# Designing a Minibinder Against a Nicotinamidase-Related Amidase

The target is a protein from Pseudomonadota, one of the amidases related to nicotinamidase; the chain used here may be a single domain of it.

Target sequence: MIELLKGFPSNVVAIACHGNVSRQDYDDVLIPAVEKALQSHDKVRMLYEVAPDFTGYDAGAAWEDFKTGMVHFTKWDRIAVITDIEWIAGAVKIFGVFLPSSVRVYPLAEAAQARLWITQAP

Starting minibinder sequence: QEELEELAEEIIREILEIAEEVFEEMEEEGKINEEAIEELIARVLGPFRRLRRVYRLLREEEEEEQ

A model of the two together, with the target as the first chain:
Amino acid sequence: MIELLKGFPSNVVAIACHGNVSRQDYDDVLIPAVEKALQSHDKVRMLYEVAPDFTGYDAGAAWEDFKTGMVHFTKWDRIAVITDIEWIAGAVKIFGVFLPSSVRVYPLAEAAQARLWITQAP
Amino acid sequence: QEELEELAEEIIREILEIAEEVFEEMEEEGKINEEAIEELIARVLGPFRRLRRVYRLLREEEEEEQ
Repeated sequence: MIELLKGFPSNVVAIACHGNVSRQDYDDVLIPAVEKALQSHDKVRMLYEVAPDFTGYDAGAAWEDFKTGMVHFTKWDRIAVITDIEWIAGAVKIFGVFLPSSVRVYPLAEAAQARLWITQAP
Repeated sequence: QEELEELAEEIIREILEIAEEVFEEMEEEGKINEEAIEELIARVLGPFRRLRRVYRLLREEEEEEQ
């Protein structure tokens, strides 16, 4: 399940992943939110929280995540990923080297720092 | 500049084709596979390095035209 988080500026797409995340969660929640933000902004930011009750992605969700990142390759200003899961953190750090955006990974204990950073002026 | 932009798009398409193939293999298992993610990373490193170089060249052309 993907929860759309509230209280962020309109150029920030903020979400939390709970339980199992499906392709439908991306199609119904994440993709529309990204497209809406891009209607009003040339560059957008992502806050992506992997919540403590997260159990996994199905393969379709993982594909939609990767595809969404790549089709908007030049549109990402900042990406903050909040996770204690080592393989997610590692993958994000590796892919983040190649993106033209600022990418940071935070542990769950530092979620407040991530929220501060993703909302700061450039 | 137009040639470099087209090359960047072609490289992105190449990366997406590789990723789709990898994720289709995971779909047969019904769940994400950490080993498949490692394979994805290994297969896309080359194209990603090329993509970074293309964007660096695009920036340099813009600076020279100013």

The structures described here are computed models, and every effect on binding is likewise a computed interface score rather than a laboratory measurement.

1. Let us begin with the starting sequence as the working design. Three swaps go in together: A19→V in the binder's first helix, K31→L in the loop between its helices, and L51→M in its second helix. None of the old residues has a contact we can describe, because the model finds no trustworthy placement for this binder on the target. Any predicted binding penalty from adding bulk at 19, removing a charge at 31 and exchanging one nonpolar chain for another at 51? Yes, a plain one. The variant still has no reliable placement, so contacts cannot tell us why. The working design stays as it was.

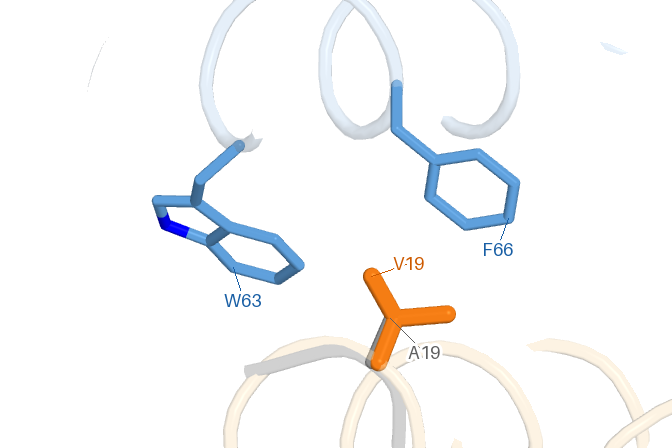
Close-up of the binder's A19→V swap near the target's W63 and F66, with the old side chain gray, the new one orange and the target's residues blue. These views use one predicted model apiece and draw its polar contacts as dashes; only those that persist from model to model count as bonds in the text.

2. Now try E20→K in the first helix, I32→V in the loop and R49→Q in the second helix. Again, the old residues have no dependable contacts to report. Do these swaps sacrifice predicted binding strength? No, it plainly improves, and all three are carried forward. A believable placement appears: K20 lies against the target's W63, V32 touches Y57 and W87 while pairing backbone to backbone with Y57, and Q49 rests on F98. A small nonpolar valine plausibly suits the neighborhood of those two rings, but the three swaps arrived together and must share the credit.

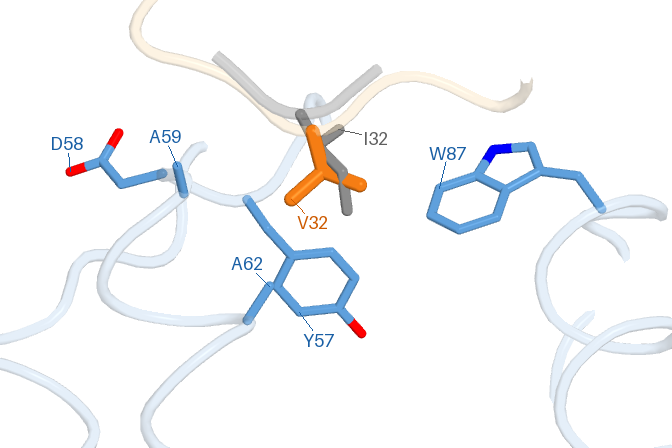
Close-up of the binder's I32→V swap, with the target's Y57, D58, A59, A62 and W87.

3. What if larger rings are brought in? This variant combines K20→F, K31→E and L40→F. In the working design K20 lies against the target's W63, K31 only grazes N20, Y57, D58 and A59, and L40, in the second helix, sits against F66 and F95. Kindly say what you would expect for the predicted strength of binding. Probably a weakening: the prediction is plainly worse, and the dependable placement disappears, taking all these contacts with it. Phenylalanine at 40 may be too bulky for the space leucine fills, though the trial cannot separate the three swaps. None is kept.

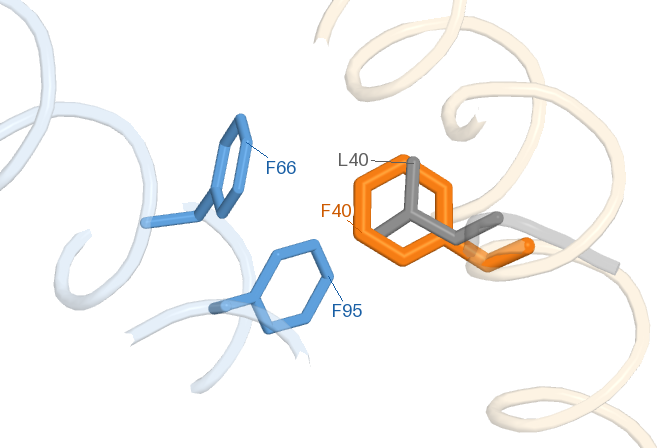
Close-up of the binder's L40→F swap, with the target's F66 and F95.

4. Next come four swaps: K20→E, M26→I, F48→M and R52→Q. Before them, K20 touches the target's W63, M26 makes only slight contact with A59, F48 reaches F66, M70, F95 and F98, and R52 lies on F98. Claim: this variant and the working design are predicted to bind about equally. True or false? False; the variant is plainly better, and its four swaps are carried forward. E20 still meets W63, I26 now sits firmly against A59, and M48 keeps M70 and F98 but gives up F66 and F95. Q52 stays on F98 and its side chain hydrogen-bonds to the backbone of V97. Branched isoleucine may simply fit small A59 better than methionine does, but no swap has been isolated.

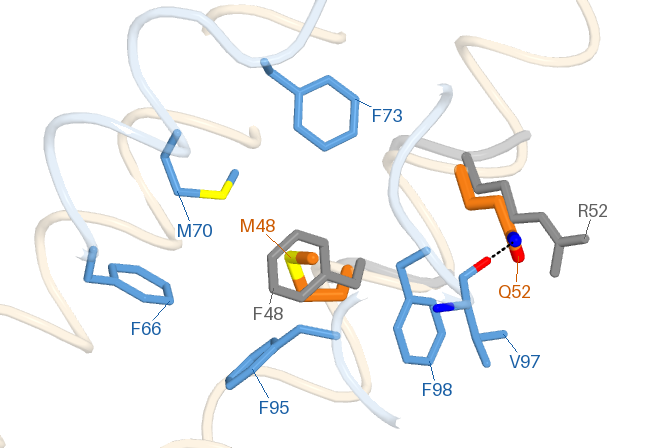
Close-up of the binder's F48→M and R52→Q swaps, with the target's F66, M70, F73, F95, V97 and F98.

5. Suppose two of those are undone: I26→M and Q52→R. I26 is resting on the target's A59, while Q52 holds the V97 backbone and lies on F98. Any predicted penalty? Yes, a plain one, so I26 and Q52 stay. Yet R52 keeps both of its predecessor's contacts, hydrogen bond included, and G30 even gains a backbone-to-backbone hydrogen bond with A59. What shrinks is the contact at 26, where M26 merely brushes A59. That thinner contact is a reasonable suspect, not a proven cause.

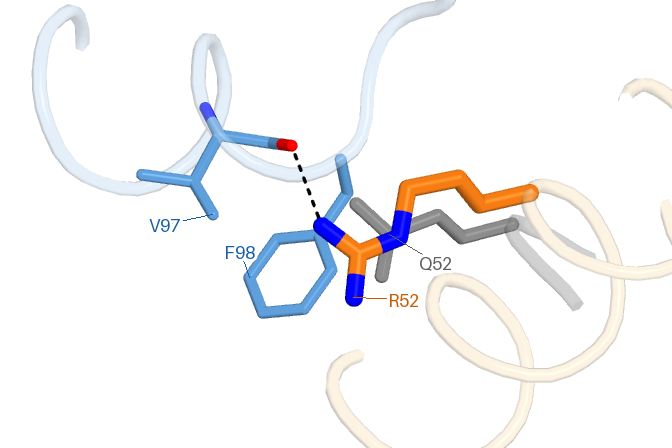
Close-up of the binder's Q52→R swap, with the target's V97 and F98.

6. How much room is there around 51? Here L51→W is paired with E27→M. L51, in the second helix, sits on the target's F73; E27, in the first, lies against A59. Does this pair sacrifice predicted strength? Yes, a great deal of it. The model no longer places the binder reliably, and both contacts go. Tryptophan is far larger than leucine and may not fit beside F73, though E27→M could share the blame. The working design is unchanged.

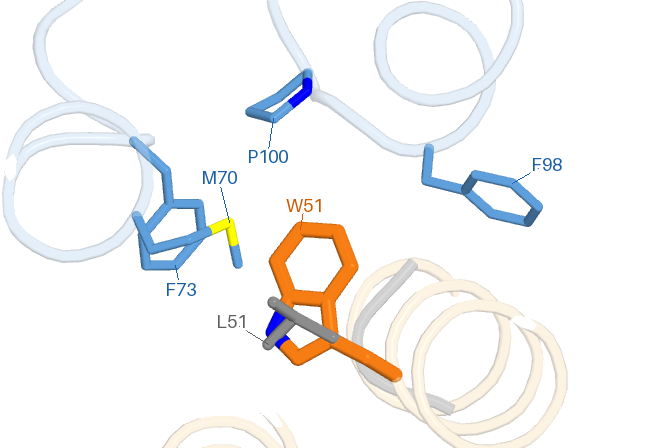
Close-up of the binder's L51→W swap, with the target's M70, F73, F98 and P100.

7. Consider a single swap, I37→M, in the second helix. I37 touches the target's W87, and methionine is longer and more flexible. What would you expect it to do to predicted binding? Probably nothing: the predicted strength is about the same. M37 keeps W87 and adds A91 and F95, so extra contacts need not bring extra predicted strength. Perhaps the flexible chain loses some freedom in making them. I37 remains in the working design.

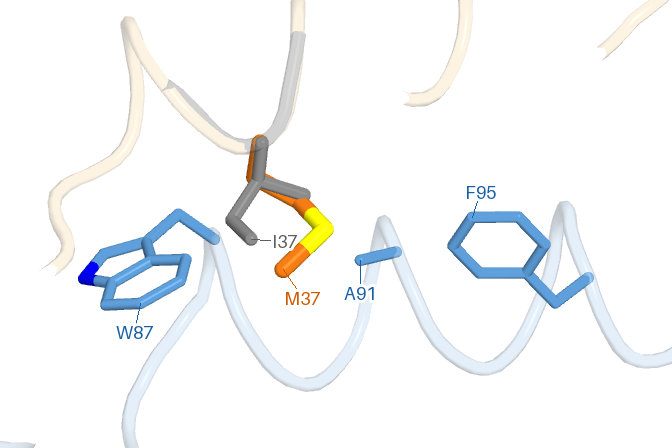
Close-up of the binder's I37→M swap, with the target's W87, A91 and F95.

8. Now the charges move again: E20→K, Q49→R and R59→K. E20 rests on the target's W63, Q49 rests on F98, and R59, late in the second helix, has no steady target contact. Claim: the variant and the working design are predicted to bind about equally. True or false? False; the variant is plainly better, and all three swaps are carried forward. But K20 still meets W63, R49 still meets F98, and K59 still meets nothing steadily. The contacts do not explain the gain, nor do they say which swap earned it.

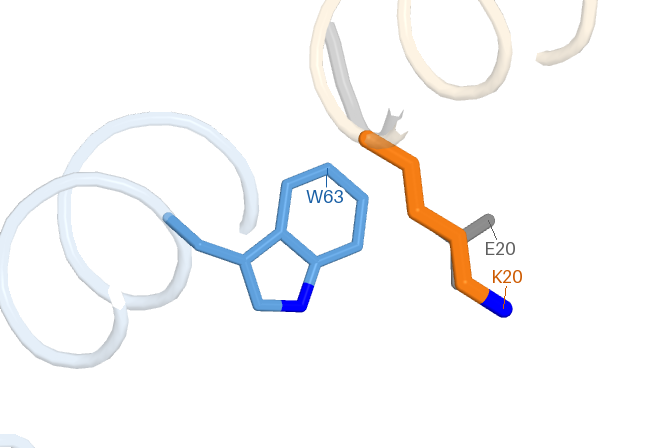
Close-up of the binder's E20→K swap, with the target's W63.

9. Can a leucine be trimmed? The swaps are L16→V in the first helix and E34→M at the start of the second. L16 touches four target residues, W63, F66, K67 and M70, while E34 touches W87. Any predicted penalty? Yes, a large one. V16 keeps W63 and K67, with its backbone hydrogen-bonding to W63, but loses F66 and M70. M34 stays on W87; elsewhere I37 gains A91 and V32 loses Y57. Valine's shorter side chain probably leaves part of the nonpolar surface uncovered, although E34→M came along too. Neither swap is kept.

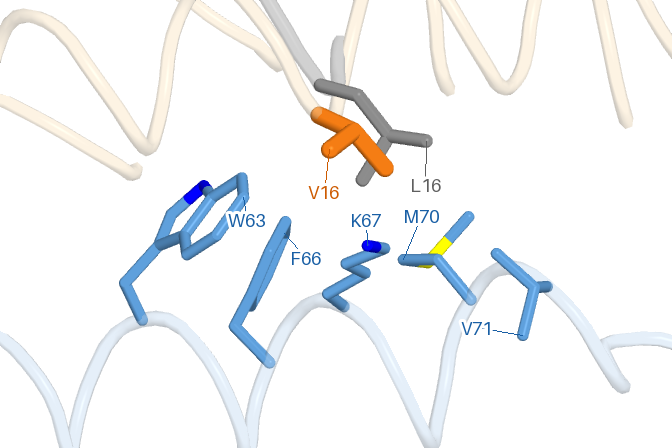
Close-up of the binder's L16→V swap, with the target's W63, F66, K67, M70 and V71.

10. What about a residue that touches nothing? E39→R reverses a charge in the second helix, at a position without steady target contact. Does it sacrifice predicted strength? No, predicted strength plainly improves, and R39 is carried forward. This swap was made alone, so the gain belongs to it, yet R39 makes no steady contact either. Elsewhere F23 now reaches the target's F66 and V32 reaches A59. Those shifts may help, but the contacts do not show how position 39 would cause them.

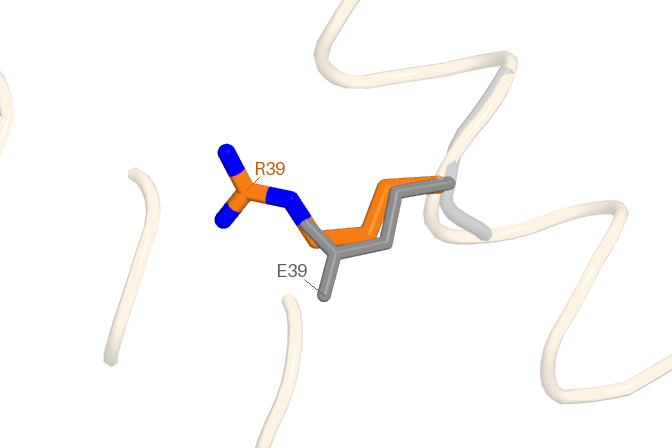
Close-up of the binder's E39→R swap, with no target residue close enough to be drawn.

11. Stay with F23, in the first helix, which lies against the target's A62, W63 and F66. Swap it alone, F23→L: still nonpolar, but smaller and without a ring. Your expectation for predicted binding? Probably a weakening, and the predicted loss is large. L23 keeps A62 and W63 but loses F66, while I41 picks up A91. Leucine likely cannot replace the broad aromatic face that phenylalanine offers this ring-rich patch. F23 stays.

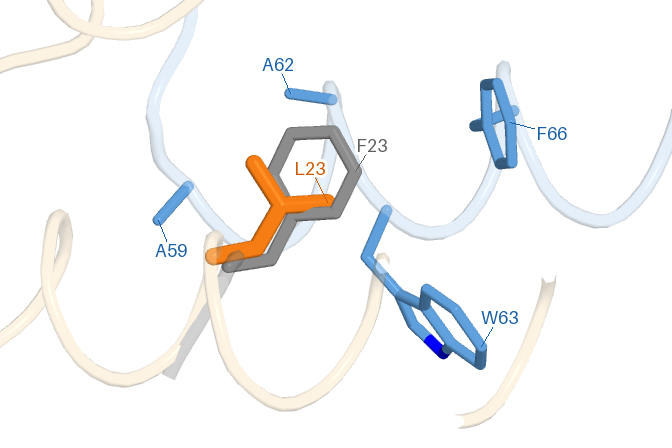
Close-up of the binder's F23→L swap, with the target's A59, A62, W63 and F66.

12. Does every trimmed side chain cost as much? I41→V, again a single swap, removes one carbon from a second-helix residue resting on the target's I94 and F95. Claim: the two designs are predicted to bind about equally. True or false? True, about equally. V41 holds both contacts, which probably explains the tolerance. Around it, V32 gains W87, I37 gains A91 and V44 loses F95. The working design keeps I41.

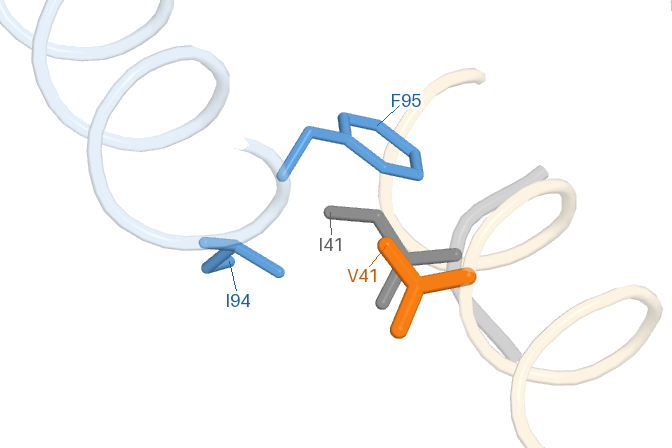
Close-up of the binder's I41→V swap, with the target's I94 and F95.

13. Return to the first helix with K20→M and F23→L together. K20 lies on the target's W63; F23 covers A62, W63 and F66. Any predicted penalty? Yes, a large one. M20 still touches W63 and V32 gains W87, but L23 again misses F66. The lost ring at 23 is the likelier reason, since that swap alone was already costly; what K20→M adds is unknown. Both are dropped.

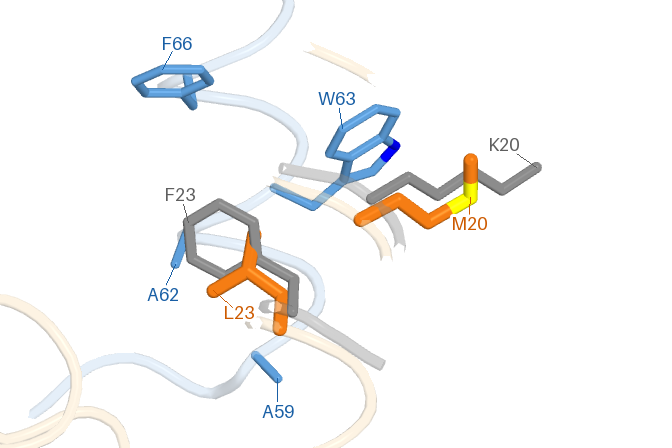
Close-up of the binder's F23→L and K20→M swaps, with the target's A59, A62, W63 and F66.

14. Would a different ring serve at 23? F23→H keeps aromaticity but is smaller and more polar, and L51→V comes with it. F23 still covers the target's A62, W63 and F66, and L51 still sits on F73. Is predicted strength sacrificed? Yes, heavily, and the reliable placement is lost along with these contacts. Histidine's polarity probably suits this greasy patch poorly, but the shortened side chain at 51 may contribute. The working design keeps F23 and L51.

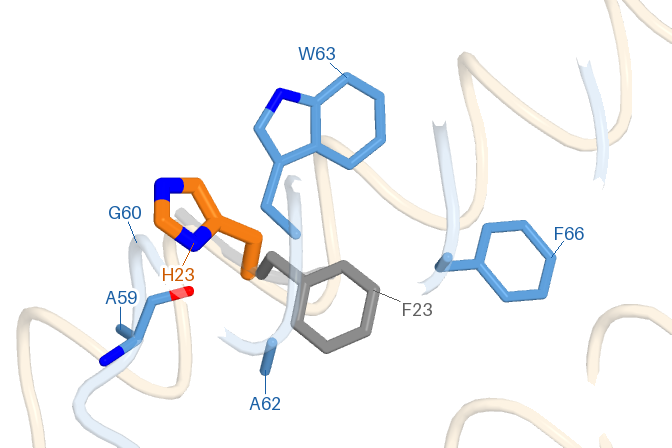
Close-up of the binder's F23→H swap, with the target's A59, G60, A62, W63 and F66.

15. Here I37→M returns, joined by Q1→S at the binder's first residue. I37 touches the target's W87; Q1 touches nothing steadily. What should this do to predicted binding? Probably strengthen it: the prediction is plainly better, and both swaps are carried forward. M37 holds W87 and adds A91, while S1 remains without steady contact. Methionine's reach may help, but the same swap made no predicted difference in an earlier background, so the contacts do not settle where the gain comes from.

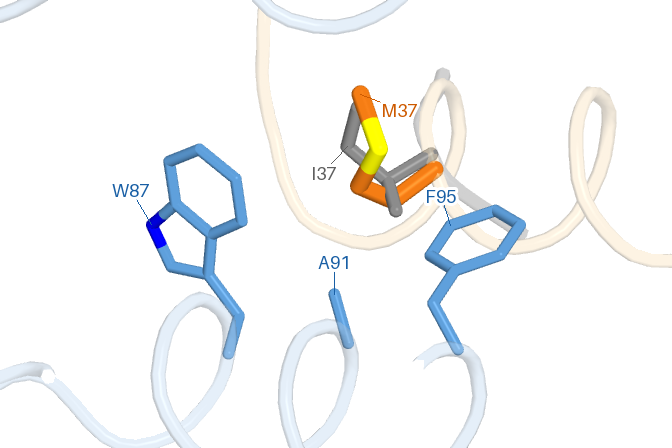
Close-up of the binder's I37→M swap, with the target's W87, A91 and F95.

16. How much does I12 matter? It sits in the first helix against the target's M70, and I12→A cuts it to a stub, while E27→L replaces a charged residue lying on A59. Claim: predicted binding is about equal. True or false? False; the variant is predicted to be far worse. A12 hardly reaches M70, L27 remains on A59, and M37 gains F95. The lost bulk at 12 is a likely reason, though E27→L is not cleared. Neither is kept.

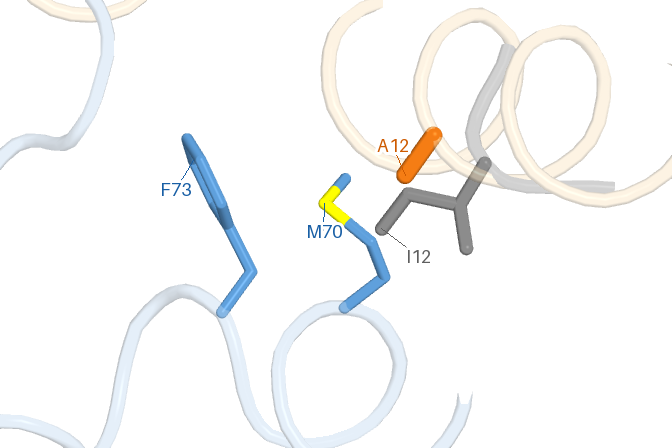
Close-up of the binder's I12→A swap, with the target's M70 and F73.

17. And if contact is kept but the chemistry changes? I12→H and L51→K put polar or charged groups where I12 meets the target's M70 and L51 meets F73. Any predicted penalty? Yes, a large one. Yet H12 touches both M70 and V71, K51 touches both M70 and F73, and I41 gains A91. More contacts, weaker prediction: polar groups probably pay too much to leave water for a nonpolar surface. The two swaps cannot be separated, and neither is kept.

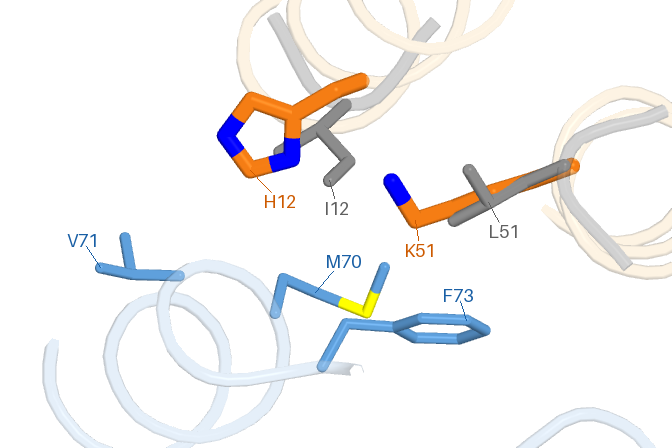
Close-up of the binder's L51→K and I12→H swaps, with the target's M70, V71 and F73.

The best design overall is therefore the one carrying Q1→S and I37→M on top of the earlier gains. Its predicted binding is far better than the start's, and its modelled placement is now dependable.

Final minibinder sequence: SEELEELAEEIIREILEIAKEVFEEIEEEGKVNEEAMERLIARVLGPMRRLQRVYRLLKEEEEEEQ

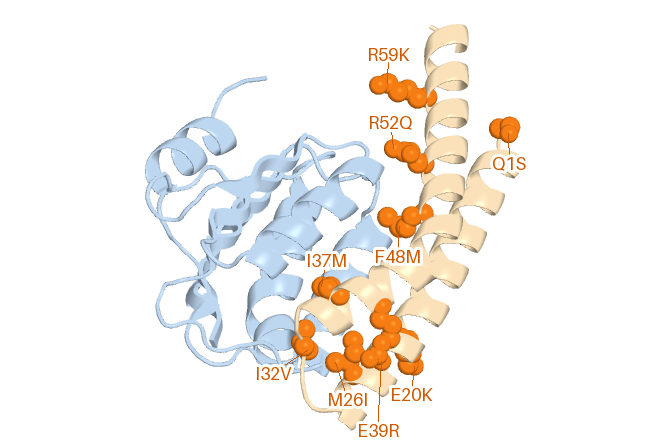
The whole final complex, with the target pale blue, the binder pale orange and the side chains that differ from the start shown as orange spheres.

So what does this target want from a binder? The predictions favor two helices presenting nonpolar side chains to a surface rich in rings. On the first helix, F23 has the clearest case: leucine alone is predicted to be costly there, and histidine fares badly in company. Keep a full-length leucine at 16 and a bulky nonpolar residue at 12, though the swaps tested there always had partners. On the second helix, L51 is best left alone, since every variant replacing it does worse, again never in isolation. Position 41 accepts isoleucine or valine, and 37 accepts isoleucine or methionine.

Around the edge, the predictions favor valine at 32 near Y57, A59 and A62, isoleucine at 26 by A59, and glutamine at 52, where it meets F98 and the V97 backbone; each of these rests on grouped swaps. Lysine at 20 can lie along W63, but so can glutamate, and the contacts do not rank them. Arginine at 39 is predicted to help by itself, for reasons the contacts leave open. Avoid trimming the nonpolar core, placing polar groups in it or forcing in oversized rings, and do not take a longer list of contacts as a promise of a better predicted result.